Engineer: The target is the putative HTH-type transcriptional regulator YdzF from Actinomycetes: MRGLAEPQCPVDTAMGVLSGRWKGSILWRLHENGAMRPGELRREISGVSEAVLLRQLAELVDDGLVVRTDHGTWPLHVSYEISEYGATAGPLVEQLCAWGRAHQARIG

The starting design is a 92-residue minibinder: SELRKKLEKMSIKELFELVDKKMKEADEVIKELEKRVSDKEIVEFFQDLRWDLAANVVHKRRLGPKGREFLIMIIMHVYELIERGKEVLKNQ

Predicted complex (target, then binder):
Amino acid sequence: MRGLAEPQCPVDTAMGVLSGRWKGSILWRLHENGAMRPGELRREISGVSEAVLLRQLAELVDDGLVVRTDHGTWPLHVSYEISEYGATAGPLVEQLCAWGRAHQARIG
Amino acid sequence: SELRKKLEKMSIKELFELVDKKMKEADEVIKELEKRVSDKEIVEFFQDLRWDLAANVVHKRRLGPKGREFLIMIIMHVYELIERGKEVLKNQ
Repeated sequence: MRGLAEPQCPVDTAMGVLSGRWKGSILWRLHENGAMRPGELRREISGVSEAVLLRQLAELVDDGLVVRTDHGTWPLHVSYEISEYGATAGPLVEQLCAWGRAHQARIG
Repeated sequence: SELRKKLEKMSIKELFELVDKKMKEADEVIKELEKRVSDKEIVEFFQDLRWDLAANVVHKRRLGPKGREFLIMIIMHVYELIERGKEVLKNQ
């Protein structure tokens, strides 16, 4: 988990960990579907570029929210799944999705 | 193999440049598979392998100078993807 440089509101800490346009979507899909290959994630998250998706996946792994698993030597096969710690953020991501849907309906 | 021996002589910078070049070639092969191959499971196999390889390249870049052997393995897989993809296209 990333440390804090100065005392700050805990919501700032949470937003810092989840910062990145696509991290919420990645966590949500992994929470719902279990382990996924990067191509599977890409197919379910519209509008994200390869470079951004893979970078944000790597950041989630670095932060301990997602586990990357290498399978076999041929063909190389990699999967990502939410970690035990990352799963504790599942309810938060669910509520963010619900609030986002309500907001979209209000402005549409 | 002769390919592996050649890769073992290359600098890490040259290996990263080579993997980027070959990944673009793999993309062109996959575009042709998408156009010409009706079996979606075959096309998805190559698409998913390509994505897995890209994920491995990103992972290797974050490791810095370590894992040179891993990068060579990634490159050899990209060559195999291209070869196998072209073989599928030849058999259409």

What does the site look like?

Analyst: The target offers a helical patch around P38, L53 and L54, with charged R37, R42, R43 and E50 nearby, plus strands carrying R68, H77 and V78 and a loop from T73 to L76. Binder helix 3 lies across the patch and strands, while helix 4 meets the loop. All structures and binding effects here are computed, not measured.

Engineer: What happens with F45→Y and D52→S together, both in binder helix 3?

Analyst: The mutant ranks worse than the start, which remains the current lead. Binder F45 rests against target P75, whereas tyrosine hardly reaches it. Serine keeps D52's hydrogen bond to the target's V78 backbone but gives up the salt bridge to R37 and the packing against P38 and V78. New contacts from binder L49 and N56 apparently do not compensate. Either change could be responsible.

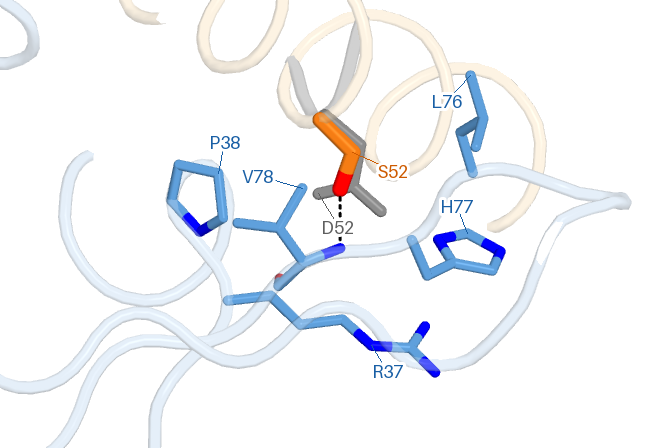
D52→S, with the old side chain gray, the new one orange, and target R37, P38, L76, H77 and V78 blue. The close-ups each come from a single predicted structure, whose polar contacts are dashed; only those that persist from model to model count as bonds in the text.

Engineer: And the binder's H77→N, in helix 4?

Analyst: That is a predicted gain, and the mutant becomes the current lead. Asparagine keeps histidine's hydrogen bonds to the target backbone at T73 and L76 and still touches W74 and L76, though no longer P75. Elsewhere, binder L49 reaches target P75 and binder H59 hydrogen-bonds to target R68, while binder D52 loses its backbone bond. The smaller amide may fit the loop more comfortably.

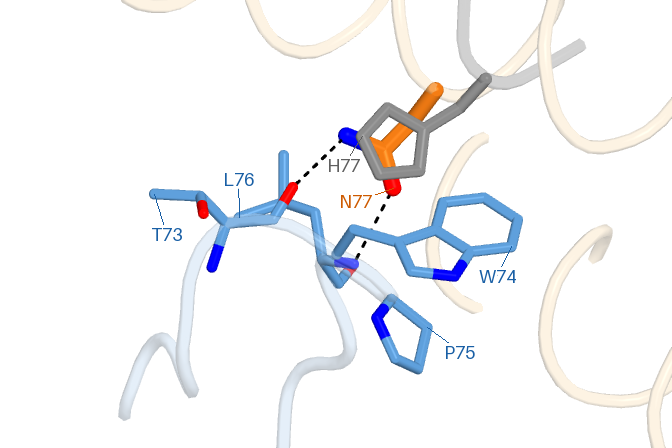
Binder H77→N beside target T73, W74, P75 and L76.

Engineer: How does R50→L fare in helix 3?

Analyst: Computed binding goes down, so arginine stays. Binder R50 forms a salt bridge with target E50. Leucine is shorter and uncharged and finds no lasting partner, so the missing charge pair is the likely cause.

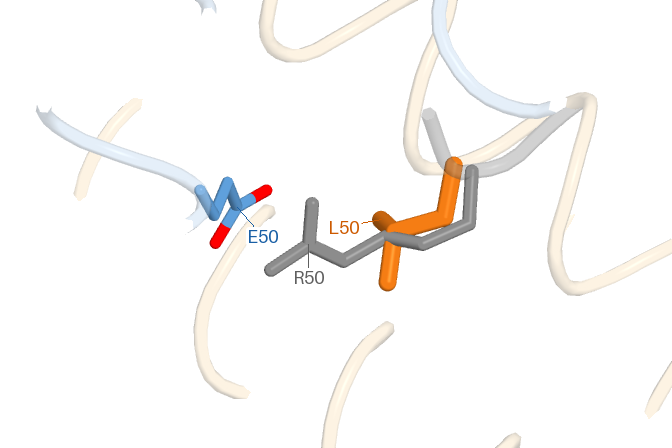
R50→L shown with target E50.

Engineer: What about its neighbor, W51→F?

Analyst: It ranks about the same, and the current lead keeps tryptophan. Both rings lie against target P38, G39, R42, E50, L53 and L54. Binder A55 slips off target P38, while binder E44 gains a salt bridge to target R43. A smaller aromatic ring seems sufficient to cover this patch.

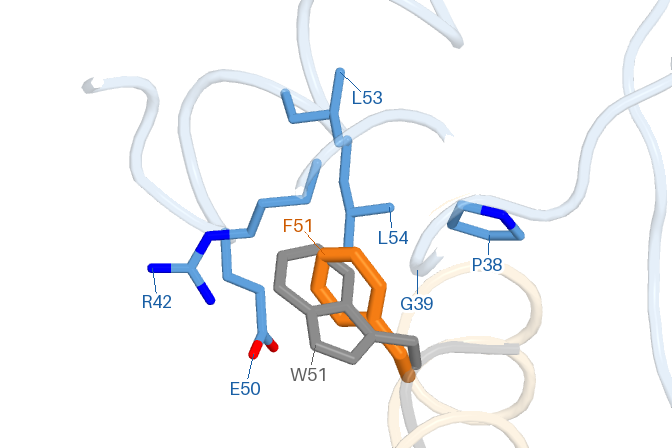
W51→F among target P38, G39, R42, E50, L53 and L54.

Engineer: What does R84→E do in helix 4?

Analyst: It brings a predicted loss and is dropped. Binder R84 lies against target W74, which glutamate only grazes. Arginine's long chain and flat, positive tip suit the face of an aromatic ring, and a shorter, negative side chain probably cannot stand in for them.

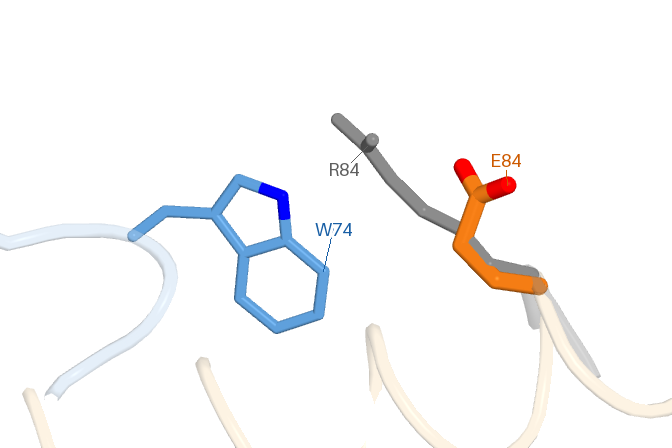
R84→E shown with target W74.

Engineer: Suppose helix 4 carries M73→N and R84→F.

Analyst: The pair ranks worse, leaving the current lead as it is. Binder M73 touches target T73 and L76, but asparagine only brushes L76. Phenylalanine at 84 fails to hold target W74, despite being aromatic. The contact of binder F45 with target P75 and the bond from binder H59 to target R68 also go. Poorer coverage of the loop is a plausible reason, though the two effects cannot be separated.

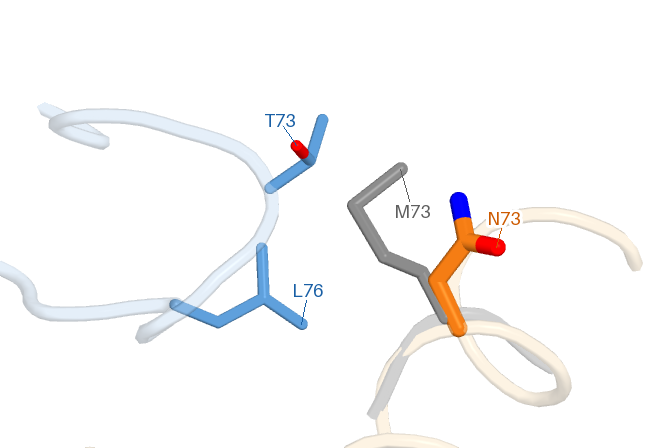
M73→N shown with target T73 and L76.

Engineer: And E80→F, on the same helix?

Analyst: Computed binding is essentially unchanged, so glutamate stays. Binder E80 already leans on target W74, and phenylalanine extends that to P75. Binder M73 and M76 also reach W74, but binder L49 leaves it and binder H59 loses its bond to target R68. These shifts may simply cancel.

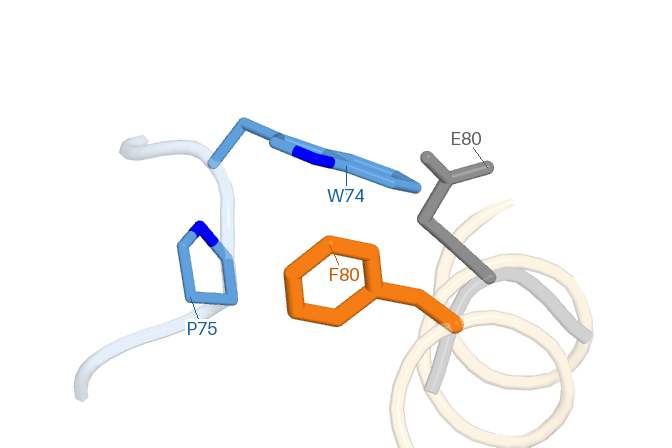
E80→F beside target W74 and P75.

Engineer: What comes of F45→W in helix 3 with M73→L in helix 4?

Analyst: Computed binding goes up, and both changes join the current lead. Where binder F45 touches only target P75, the larger tryptophan spans W74 and P75. Leucine preserves methionine's contacts with target T73 and L76, and binder A55 gains target Y80. Broader nonpolar coverage of the loop could explain the result, but neither change can take the credit alone.

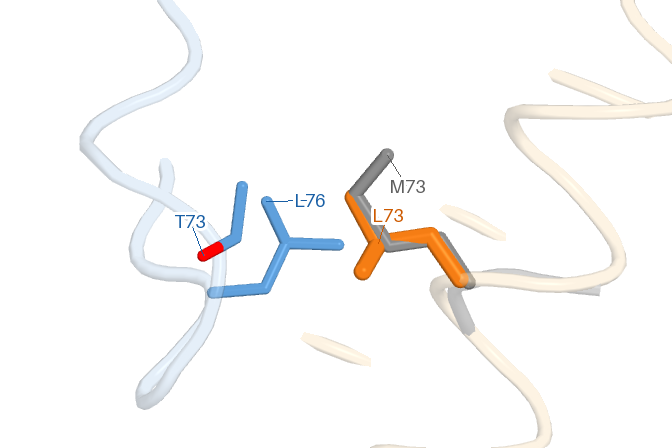
M73→L shown with target T73 and L76.

Engineer: How about L49→P with A54→L, both in helix 3?

Analyst: A large predicted loss, and neither is kept. In the current lead, binder L49 sits against target W74 and P75, and binder A54 only skims target E50 and L54. The mutant cannot be placed reliably on the target, so its contacts are unknown. Proline may disrupt the helix, and the added leucine may crowd the interface.

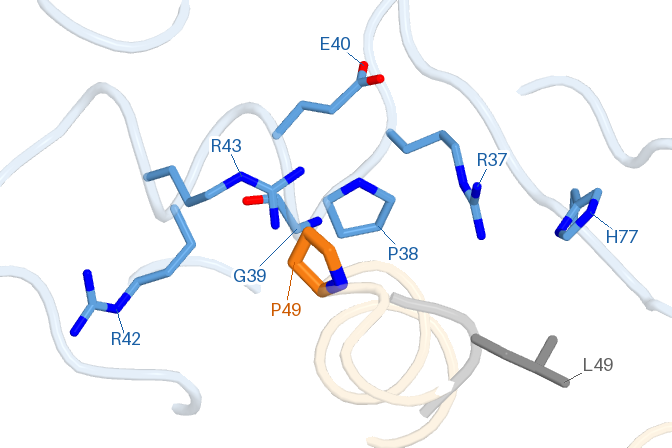
L49→P laid onto the earlier design's pose, with target R37, P38, G39, E40, R42, R43 and H77.

Engineer: What does I12→L do in helix 2?

Analyst: The mutant ranks level with the current lead and is not carried forward. Neither side chain stays in touch with the target, and such similar nonpolar residues probably serve the binder's fold equally well.

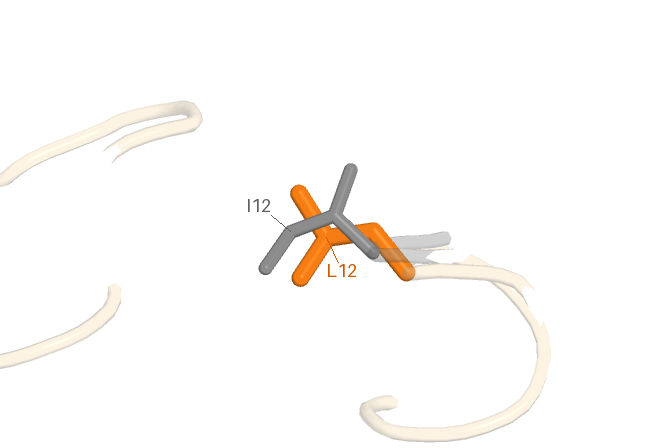
I12→L, with no target residue close enough to draw.

Engineer: And K40→E in helix 3?

Analyst: Computed binding holds steady, so lysine remains. Neither residue has a stable target partner, which may be why reversing the charge matters so little. Binder A55 loses target Y80 without evident cost.

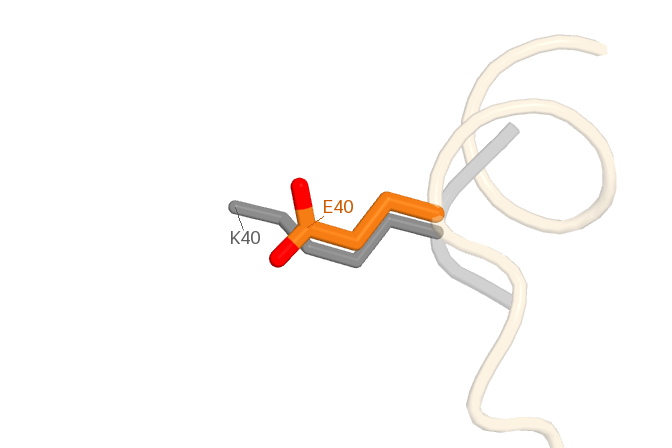
K40→E, with no target residue near enough to show.

Engineer: What about K60→A, farther along that helix?

Analyst: This mutant ranks better and becomes the current lead. Neither lysine nor alanine engages the target consistently, so direct contacts do not explain it. Binder N56 gains a hydrogen bond to the backbone of target L76, while binder L53 loses its packing there. Alanine favors helices and might help this one settle, but that is an inference.

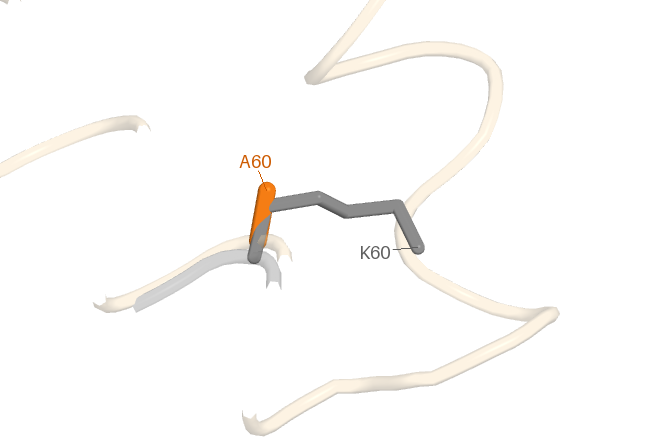
K60→A, with no target residue within drawing range.

Engineer: How does D52→E compare?

Analyst: Computed binding goes down sharply, and aspartate stays. Glutamate retains the salt bridge to target R37, the hydrogen bond to target H77 and the packing against H77 and V78, even adding P38. However, binder A55 loses target Y80 and binder N56 loses the target's L76 backbone. Those differences hardly account for so large a drop, though the longer side chain may strain a tight fit.

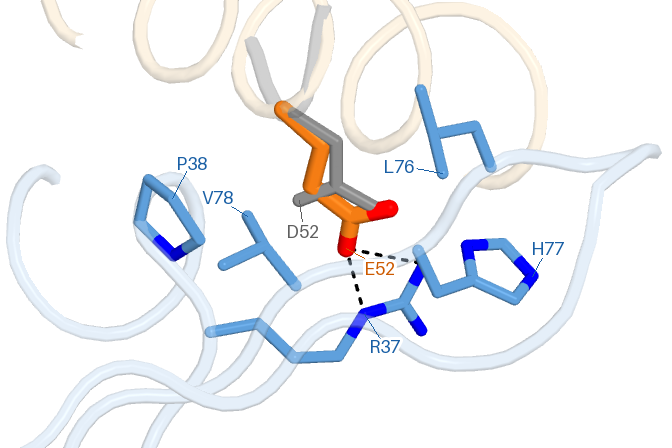
D52→E among target R37, P38, L76, H77 and V78.

Engineer: And D52→S by itself?

Analyst: It ranks about the same, so the current lead keeps D52. Serine loses the salt bridge to target R37 but still hydrogen-bonds to target H77 and adds a bond to the V78 backbone. Binder L49 also reaches target H77. Taken with glutamate, this suggests that length matters more than charge here. It also points to F45→Y, or the combination, in the earlier predicted loss, although the surrounding sequence now differs.

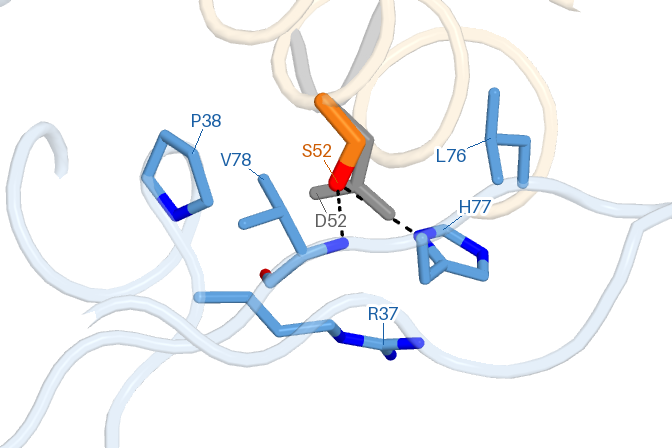
D52→S among target R37, P38, L76, H77 and V78.

Engineer: What is the effect of A55→P in helix 3?

Analyst: The mutant ranks far worse and is set aside. Alanine nestles against target P38 and Y80, whereas proline touches P38 and L54. One turn away, binder W51 loses target P38, L53 and L54. Proline cannot donate a helical backbone hydrogen bond, so it probably distorts the helix and displaces that ring.

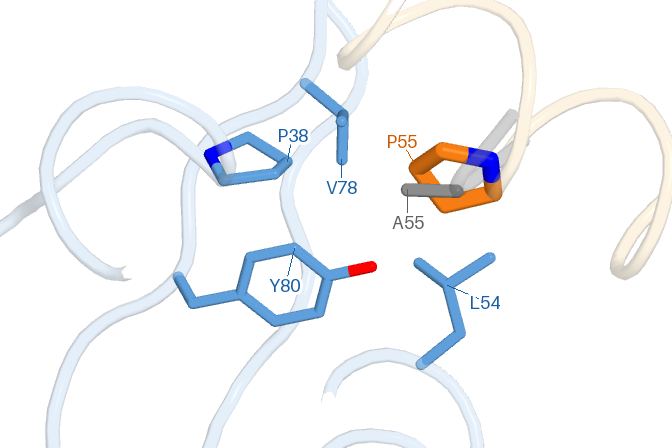
A55→P shown with target P38, L54, V78 and Y80.

Engineer: And the binder's L53→V, in the same helix?

Analyst: There is no clear predicted difference, and leucine is retained. It only grazes target L76, and valine makes no lasting contact. Binder N56 loses its bond to the L76 backbone as well, suggesting that this bond alone counts for little.

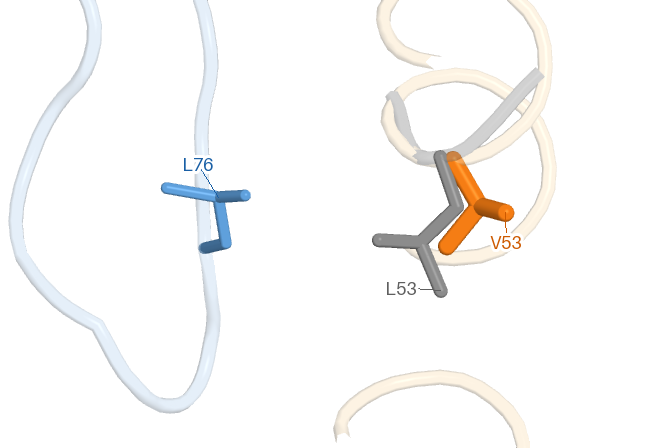
Binder L53→V shown with target L76.

Engineer: What happens with R50→D and W51→K together?

Analyst: The predicted loss is large, and the current lead stands. Aspartate gives up the salt bridge to target E50 and may repel it. Lysine touches only target G39, abandoning the rest of tryptophan's patch. Binder A55 and N56 lose contacts too. Since R50→L also ranks worse, both changes may contribute.

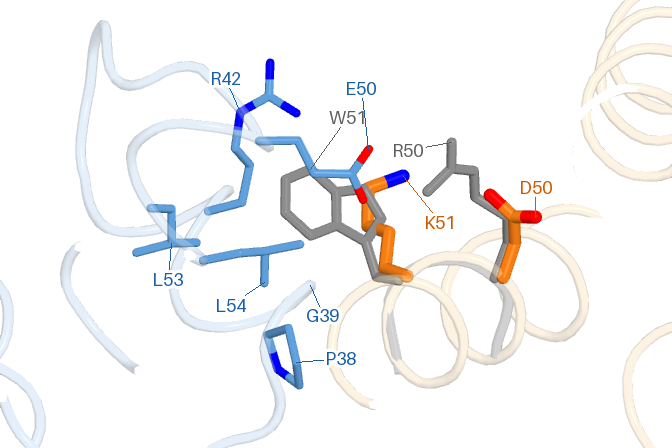
W51→K and R50→D with target P38, G39, R42, E50, L53 and L54.

Engineer: Which design ranks best overall?

Analyst: The one carrying F45→W, K60→A, M73→L and H77→N. It ranks far better than the start, and its interface is predicted with confidence. Its sequence is: SELRKKLEKMSIKELFELVDKKMKEADEVIKELEKRVSDKEIVEWFQDLRWDLAANVVHARRLGPKGREFLILIIMNVYELIERGKEVLKNQ

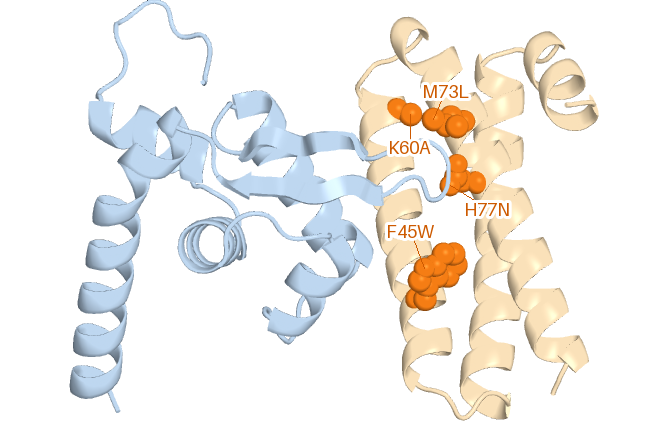
The final complex, with the target pale blue, the binder pale orange, and side chains that differ from the start as orange spheres.

Engineer: So what does this target want from a binder?

Analyst: On binder helix 3, the predictions favor an aromatic ring at 51 over the target's P38 patch, arginine at 50 opposite target E50, a short hydrogen-bonding residue at 52, and alanine over proline at 55. Binder E44 and D48 also pair with target R43, and binder R62 with target D62, though no mutant probes those positions. Alanine is preferred to lysine at 60, without direct contact.

Around the target's T73 to L76 loop, they favor asparagine at binder position 77 for backbone hydrogen bonds, tryptophan at 45 together with leucine at 73 for nonpolar cover, and arginine at 84 against target W74. They argue against proline within the contacting stretch of helix 3, glutamate at 52 or 84, and replacing the R50 and W51 pair with aspartate and lysine.